Researcher: The target is a DUF2147 domain-containing protein from an unclassified Sphingomonas, possibly one domain of it: MSTGISSTTSRVTMFSLLASALLTASIAANAATAEDAILGQWRSQERGGITAFHRCGSAICGQVVDGASLRANPDLRDVKNSDKTLRSRKVKGLVVLQNFKGGPHEWKGGPLYDPDRGMGVESGTIKMIDRNTLKVTGCFARFICQSEVMTRIR

The starting design is a 68-residue minibinder: PKFTDEKVKEYLGGEEIAEQVIEGAKDKENRKTLREMLKKANPDSYVAQLPKYAFDKYLAEHPEDDNQ

This is the structural model for those sequences.
């Protein structure tokens, strides 16, 4: 995070007669970097699955890009889902993390769904540990939780 | 799909979940919340079956906390 140089603002003011070059330098604060940094593709450290985070309205959602099961079967369907009417849907592209709101470094939302098990939980948290590391936590009854660490892919 | 101590070890993160349930069940508000959620849960869901197994085990060992 860069601290703005206050002398830069003073020099723009002090040199306002020359300010046309300095006025074109709109220095955007890096505060939005963490909010935008969650967007993109991330690999699960433990399971190797790849999730793409994207905006869904004012929220963040995550969808399946790849995984060990998809590498073995690219046409994999959601066959383990407890809802029989959903079993024919493709796993690739499936939105598995929904409606995460907040930021710039912690989002809360849900549901979270795991097609490898055919199961989900109602709520969870995403934490940006650093620019290249997320911790995704899903919880049952608030205190029974599982976490995954994800690392950025480009 | 009944859980046992051996099946808990085979389930990814299962020992961690069981430990969380047992430690959390020492708190009265957590027991209340867990009872409410287990009543609502799909009984065939693995997400509910493991916490239920661990909670039943806790209560068997702490009968003073049954119904509290």
């Amino acid at each position: 995070m860069s601290t703005g140089i206050s002398s830069t603002t003073s020099r723009v003011t002090m040199f306002s007669l020359l300010a046309s070059a300095l006025l074109t330098a709109s220095i955007a604060a890096n505060a939005a970097t963490a909010e935008d940094a969650i967007l993109g593709q991330w690999r699960s450290q433990e399971r190797g699955g790849i999730t793409a985070f994207h905006r869904c309205g004012s929220a963040i959602c995550g969808q399946v890009v790849d995984g060990a099961s998809l590498r073995a079967n690219p046409d994999l369907r959601d066959v383990k889902n407890s809802d029989k009417t959903l079993r024919s849907r493709k796993v690739k592209g499936l939105v598995v993390l929904q409606n995460f709101k907040g930021g710039p470094h912690e989002w809360k939302g849900g549901p979270l769904y795991d097609p490898d098990r055919g199961m989900g939980v109602e709520s969870g948290t995403i934490k940006m540990i650093d620019r290249n590391t997320l911790k995704v936590t899903g919880c049952f009854a608030r205190f029974i939780c599982q976490s995954e660490v994800m690392t950025r892919i480009r | 799909p009944k859980f046992t101590d051996e099946k808990v070890k085979e389930y990814l993160g299962g020992e961690e979940i069981a430990e969380q349930v047992i430690e959390g069940a020492k708190d009265k508000e957590n027991r209340k919340t867990l009872r409410e959620m287990l009543k609502k849960a799909n009984p065939d869901s693995y997400v509910a079956q493991l916490p239920k197994y661990a909670f039943d085990k806790y209560l068997a060992e702490h009968p003073e906390d049954d119904n509290q």

Where does it sit?

Modeller: Mainly on a hydrophobic patch formed by target Met119, Phe140, Ala141, Phe143 and Ile144, with a binder loop against target Arg117. All the structures and binding outcomes are computed, not measured.

Researcher: Does V21L+Y46V leave binding unchanged?

Modeller: No, predicted binding goes down. Binder Val21 rests on target Ile144, and binder Tyr46 on target Met119. The mutant has no reliable pose, so crowding at 21 and lost aromatic surface at 46 are only possibilities. The starting design stays the incumbent, the best so far, which each mutant is built on and compared with.

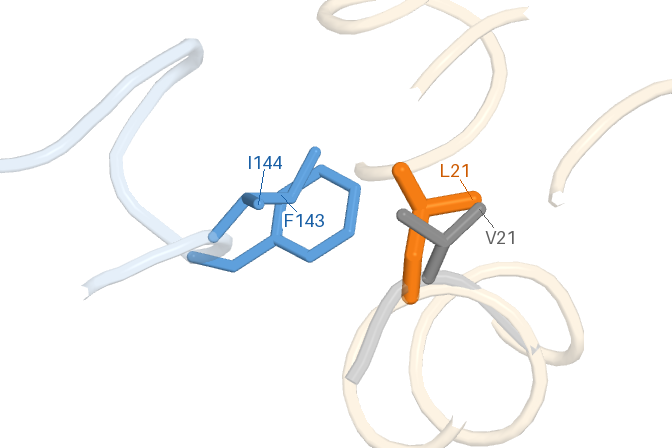
V21L overlaid on the incumbent's pose, with the old side chain gray, the new one orange, and target Phe143 and Ile144 blue. The close-ups each come from a single predicted structure, whose polar contacts are dashed; the description keeps to bonds found in a majority of the models.

Researcher: Describe the binding consequence of G24A.

Modeller: Decline, as predicted. Binder Gly24, in helix 2, just grazes target Phe143, and the alanine mutant cannot be placed with confidence. There may be too little room for even a methyl group.

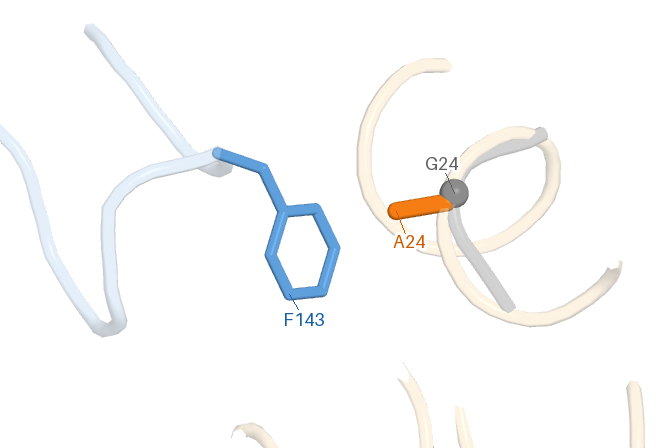
G24A overlaid on the incumbent's pose, beside target Phe143.

Researcher: Is binding diminished in Q20I+L34M?

Modeller: Yes, greatly, in the prediction. Binder Gln20 lies against target Ile144 and hydrogen-bonds to the backbone of Cys145, while binder Leu34 contacts target Phe140 and Phe143. Isoleucine's side chain cannot make that bond, but without a dependable pose neither mutation can be singled out.

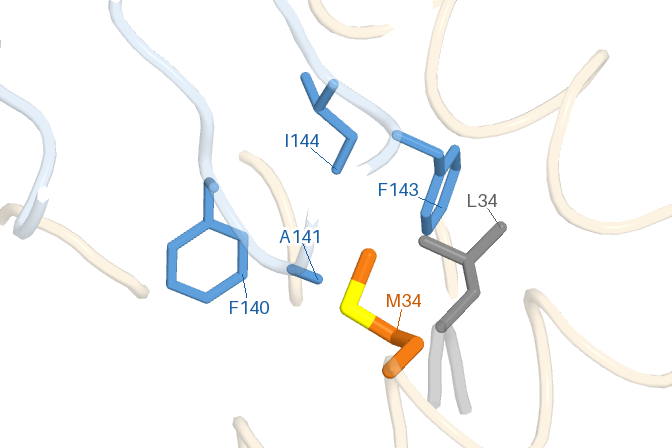
L34M with target Phe140, Ala141, Phe143 and Ile144.

Researcher: Verdict on L12P+T33I?

Modeller: Predicted to be about neutral, so the incumbent stays. Binder Leu12 touches target Glu46, Arg47 and Arg117, and its backbone bonds to Gln146; proline only brushes Arg117. In helix 3, isoleucine keeps threonine's contact with target Ala141 and adds Arg142. Loss and gain may cancel, or both may matter little.

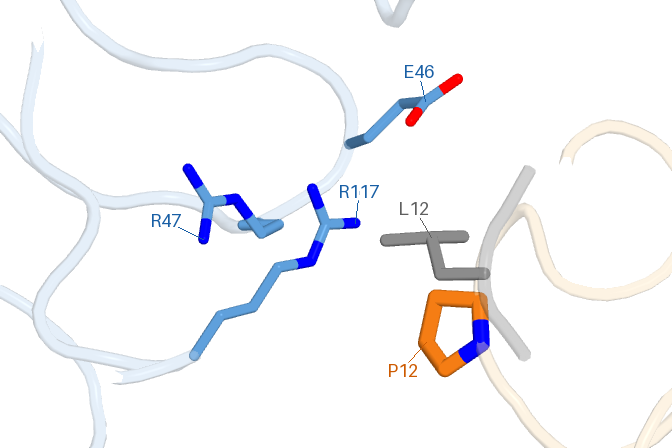
L12P with target Glu46, Arg47 and Arg117.

Researcher: Does Q20F+A41V leave binding unchanged?

Modeller: No, computed binding falls, and the pose is uncertain. Phenylalanine cannot reproduce glutamine's hydrogen bond to target Cys145, a plausible cause. Binder Ala41 has no stable target contact, though valine could disturb its loop.

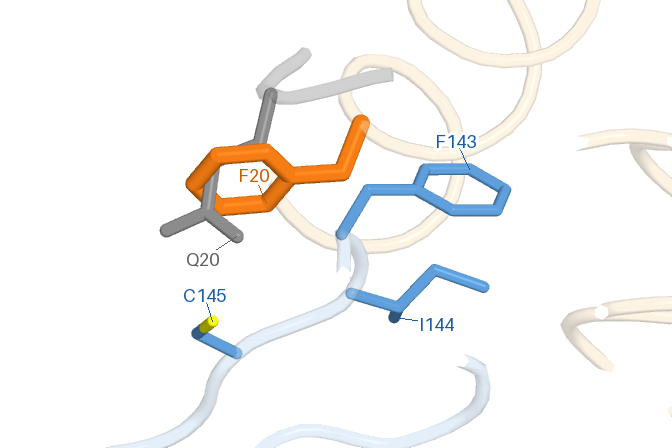
Q20F with target Phe143, Ile144 and Cys145.

Researcher: What effect does Y11P+L12F have?

Modeller: None to speak of is predicted. Proline retains little of tyrosine's contact with target Arg117. Phenylalanine keeps leucine's packing partners, but its backbone bonds to target Arg117 instead of Gln146. The binder shifts and helix 3 rearranges its contacts, with no net advantage over the incumbent.

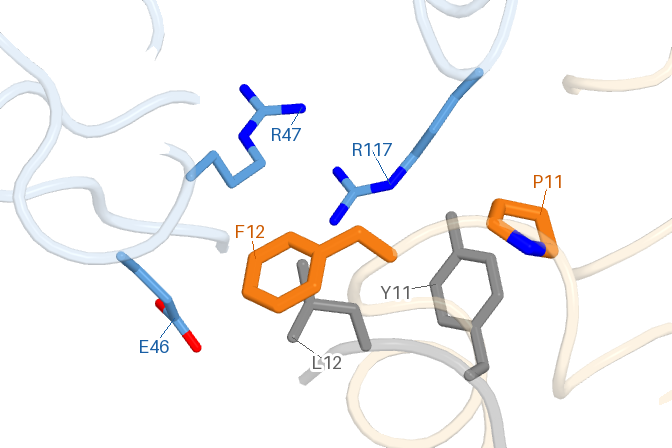
Y11P+L12F with target Glu46, Arg47 and Arg117.

Researcher: Is binding diminished in L12F+G24M?

Modeller: Yes, a large drop is predicted, and no trustworthy pose emerges. Binder Phe12 is tolerated alongside Y11P, whereas even alanine at 24 is unfavorable. That suggests methionine crowds target Phe143.

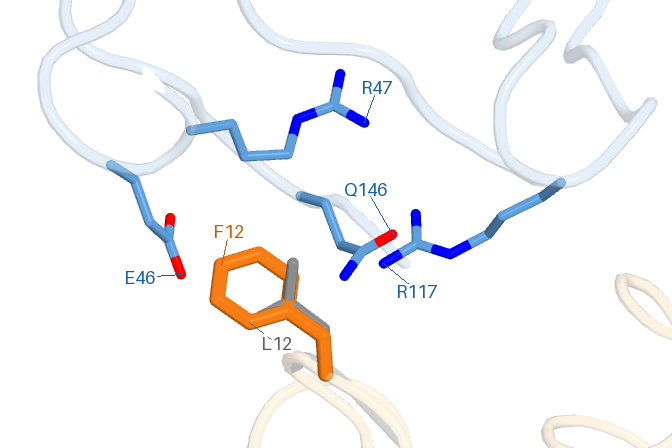
L12F overlaid on the incumbent's pose, with target Glu46, Arg47, Arg117 and Gln146.

Researcher: Verdict on P51F?

Modeller: Beneficial in the model, and it becomes the incumbent. Binder Pro51, in helix 4, contacts target Phe140; phenylalanine reaches both Phe140 and Ile144. Fuller coverage of this hydrophobic patch probably explains the gain. Elsewhere, binder Thr33 moves from target Ala141 to Phe143, binder Leu34 leaves target Phe140, and binder Leu12 loses its bond to target Gln146.

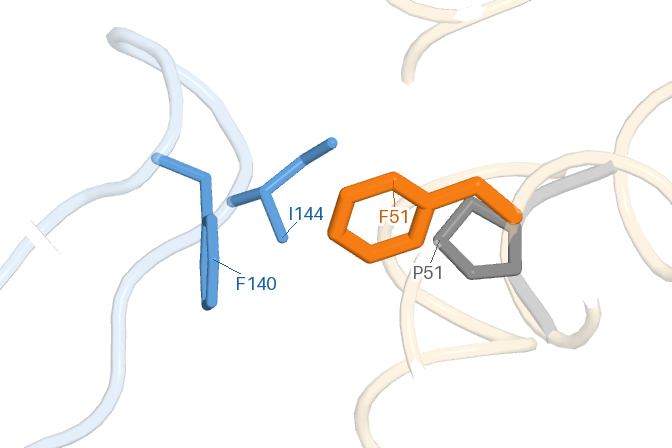
P51F with target Phe140 and Ile144, the old binder overlaid on the new pose.

Researcher: Does G13A+Q20R leave binding unchanged?

Modeller: No, modelled binding weakens. Arginine only skims target Phe143 and Cys145, giving up glutamine's hydrogen bond and Ile144 packing, which is the likelier cost. Alanine at loop position 13 adds a faint touch on target Gln146, while neighboring binder Leu12 loses target Arg47.

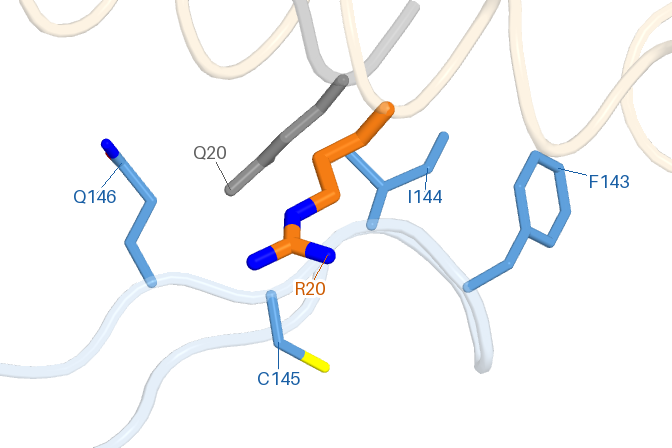
Q20R with target Phe143, Ile144, Cys145 and Gln146.

Researcher: A verdict on the consequence of F51Y?

Modeller: Decline, by the prediction. The ring still meets target Phe140 and Ile144, but binder Val47 loses target Phe140, and binder Thr33 loses target Phe143. The added hydroxyl may suit these nonpolar surroundings poorly and unsettle the packing.

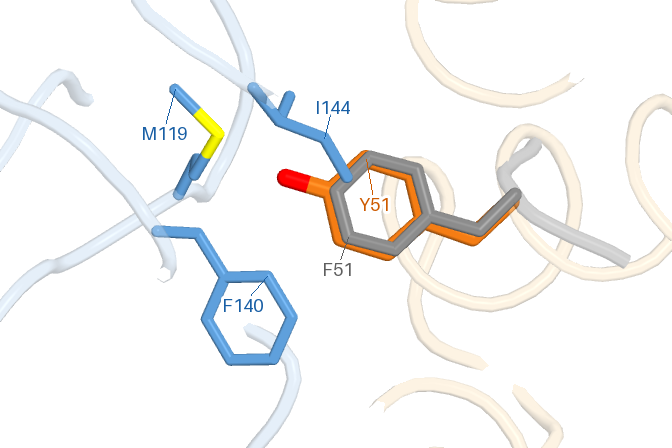
F51Y with target Met119, Phe140 and Ile144.

Researcher: Is binding diminished in N30F+Y46F?

Modeller: Yes, it is expected to fall sharply. In the incumbent, binder Asn30 hydrogen-bonds to target Arg142 and leans on Phe143, while binder Tyr46 now lies against target Lys80. Both mutations remove polar groups near charged residues, which may be costly, but the mutant's placement is too uncertain to tell.

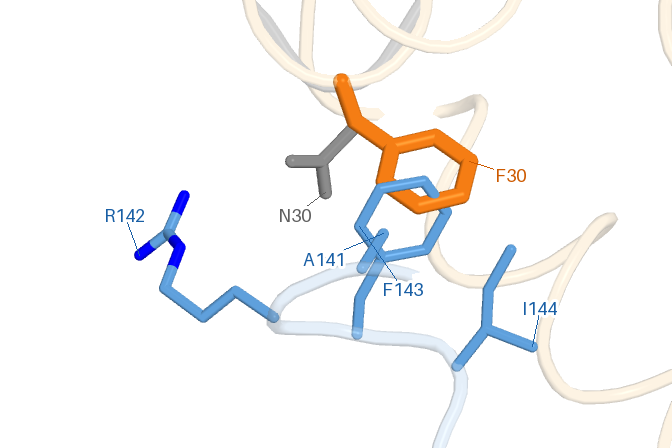
N30F overlaid on the incumbent's pose, with target Ala141, Arg142, Phe143 and Ile144.

Researcher: Verdict on V21I+F51L?

Modeller: Roughly neutral as computed, so neither is kept. Isoleucine preserves valine's contact with target Ile144, while leucine loses target Phe140 and scarcely reaches Ile144. The larger residue at 21 might compensate, but the contacts don't explain the tie.

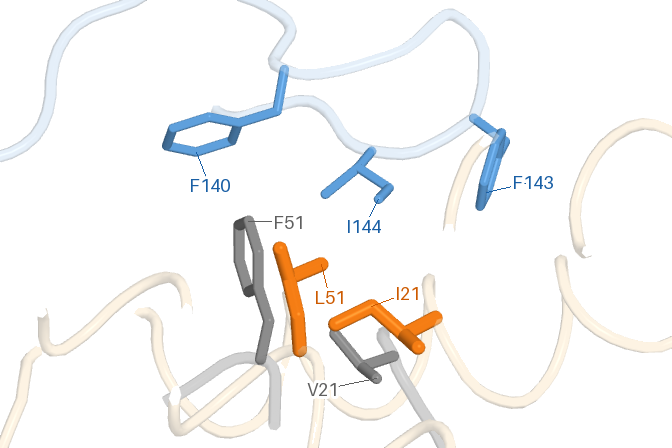
V21I+F51L with target Phe140, Phe143 and Ile144.

Researcher: Does L12P+K40T leave binding unchanged?

Modeller: No, predicted binding goes up, and both join the incumbent. By now, binder Leu12 bonds through its backbone to target Arg117. Proline keeps that bond and the Arg117 packing, drops target Arg47, and may stiffen the loop usefully. Binder position 40, in helix 3, has no lasting target contact before or after. Neither mutation can take sole credit.

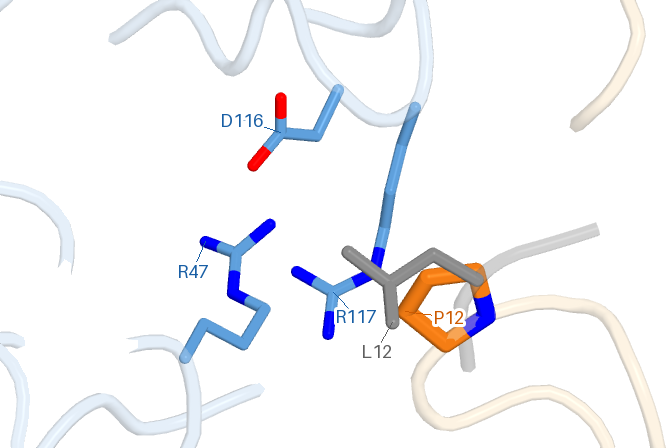
L12P with target Arg47, Asp116 and Arg117.

Researcher: Sum up Q20E+V47I.

Modeller: Decline, and a steep one is predicted. Yet glutamate keeps glutamine's contacts with target Ile144 and Cys145, and isoleucine keeps valine's with target Met119 and Phe140, so the contacts offer no explanation. A partly buried charge at 20 or extra bulk at 47 could be responsible.

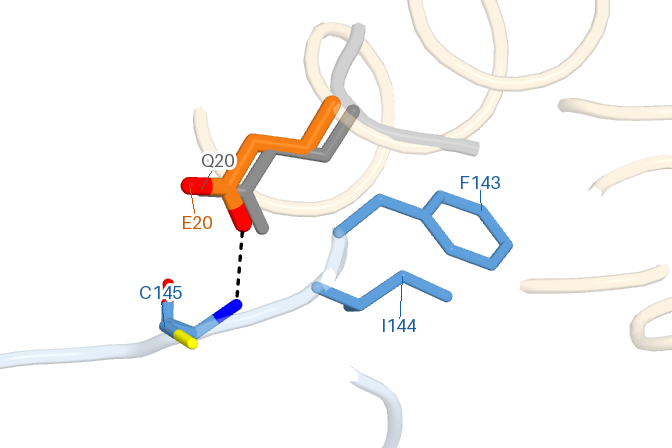
Q20E with target Phe143, Ile144 and Cys145.

Researcher: Is binding diminished in Q20D+S45A?

Modeller: Yes, severely, as modelled. Aspartate still touches target Ile144 but seems too short to bond to Cys145. Alanine loses serine's light touch on target Ser82. Nearby, binder Asn42 loses its hydrogen bond to the Ser82 backbone, binder Asp44 its salt bridge to target Lys84, and binder Tyr46 its contact with target Lys80. Either region could account for the drop.

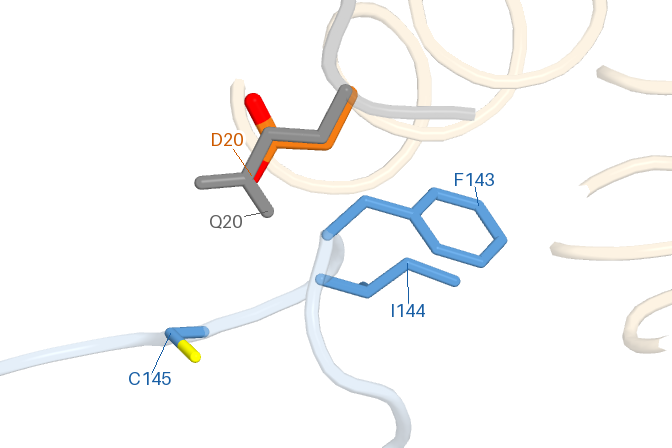
Q20D with target Phe143, Ile144 and Cys145.

Researcher: Verdict on P12K+V47Y?

Modeller: Detrimental, the prediction says. Lysine trades proline's hold on target Arg117 for Glu46 and Gln146. Tyrosine keeps valine's partners and adds hydrogen bonds to target Arg117 and Gln146. However, the binder shifts, and its Asn42, Asp44 and Tyr46 lose their links to target Ser82, Lys84 and Lys80, which probably outweighs the new bonds.

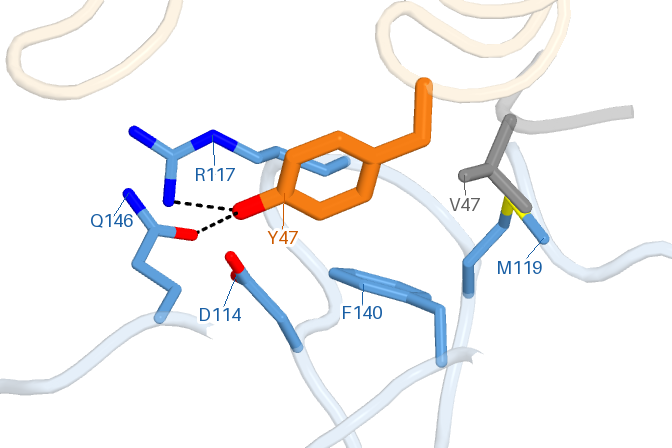
V47Y with target Asp114, Arg117, Met119, Phe140 and Gln146.

Researcher: Does P1M+A48M leave binding unchanged?

Modeller: No, computed binding rises, making this the incumbent. Binder Ala48, in helix 4, makes no consistent target contact, whereas methionine reaches target Phe140. Binder Asp44 also gains packing against target Lys84. Position 1 stays off the interface, so A48M is the likelier contributor, though it is not tested alone.

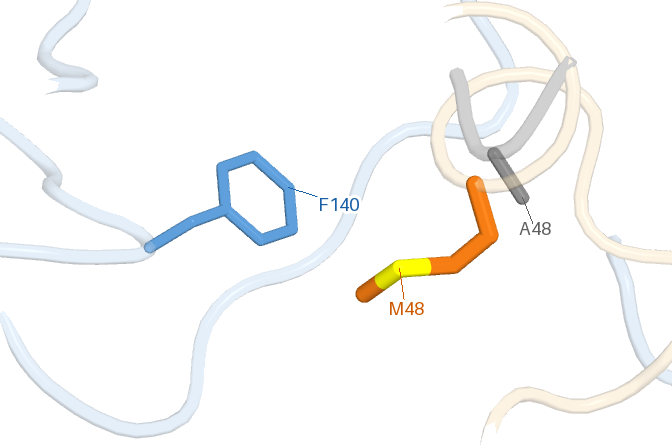
A48M with target Phe140.

Researcher: Which design is best overall?

Modeller: The one carrying P1M+L12P+K40T+A48M+P51F, with a confidently modelled interface and far better predicted binding than the start: MKFTDEKVKEYPGGEEIAEQVIEGAKDKENRKTLREMLKTANPDSYVMQLFKYAFDKYLAEHPEDDNQ

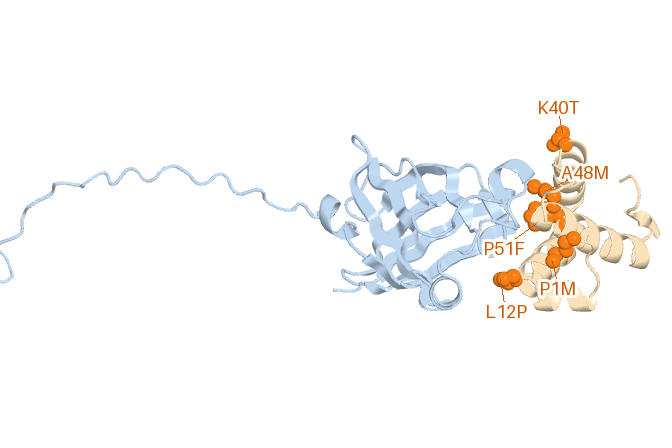
The final complex, with the target pale blue, the binder pale orange, and side chains that differ from the start as orange spheres.

Researcher: What does this target want from a binder?

Modeller: The predictions favor nonpolar coverage of target Phe140 and Ile144, supplied by binder Val21, Met37, Val47, Met48 and Phe51. At 51, phenylalanine beats proline and tyrosine, although leucine ties when paired with V21I. Binder Asn30, Thr33 and Leu34 cover target Phe143, with glycine preferred at nearby position 24.

Around that core, they favor polar links: binder Gln20 to the target's Cys145 backbone, binder Tyr11 and Pro12 to target Arg117, and binder Asn42 and Asp44 to target Ser82 and Lys84, with binder Tyr46 resting on target Lys80. Positions 11 and 12 are comparatively tolerant. A neutral amide looks best at 20, since every replacement fares worse, though each comes with a second mutation.

They disfavor bulk at 24, a hydroxyl on the ring at 51, and new contacts that come at the expense of those around target Lys80, Ser82 and Lys84.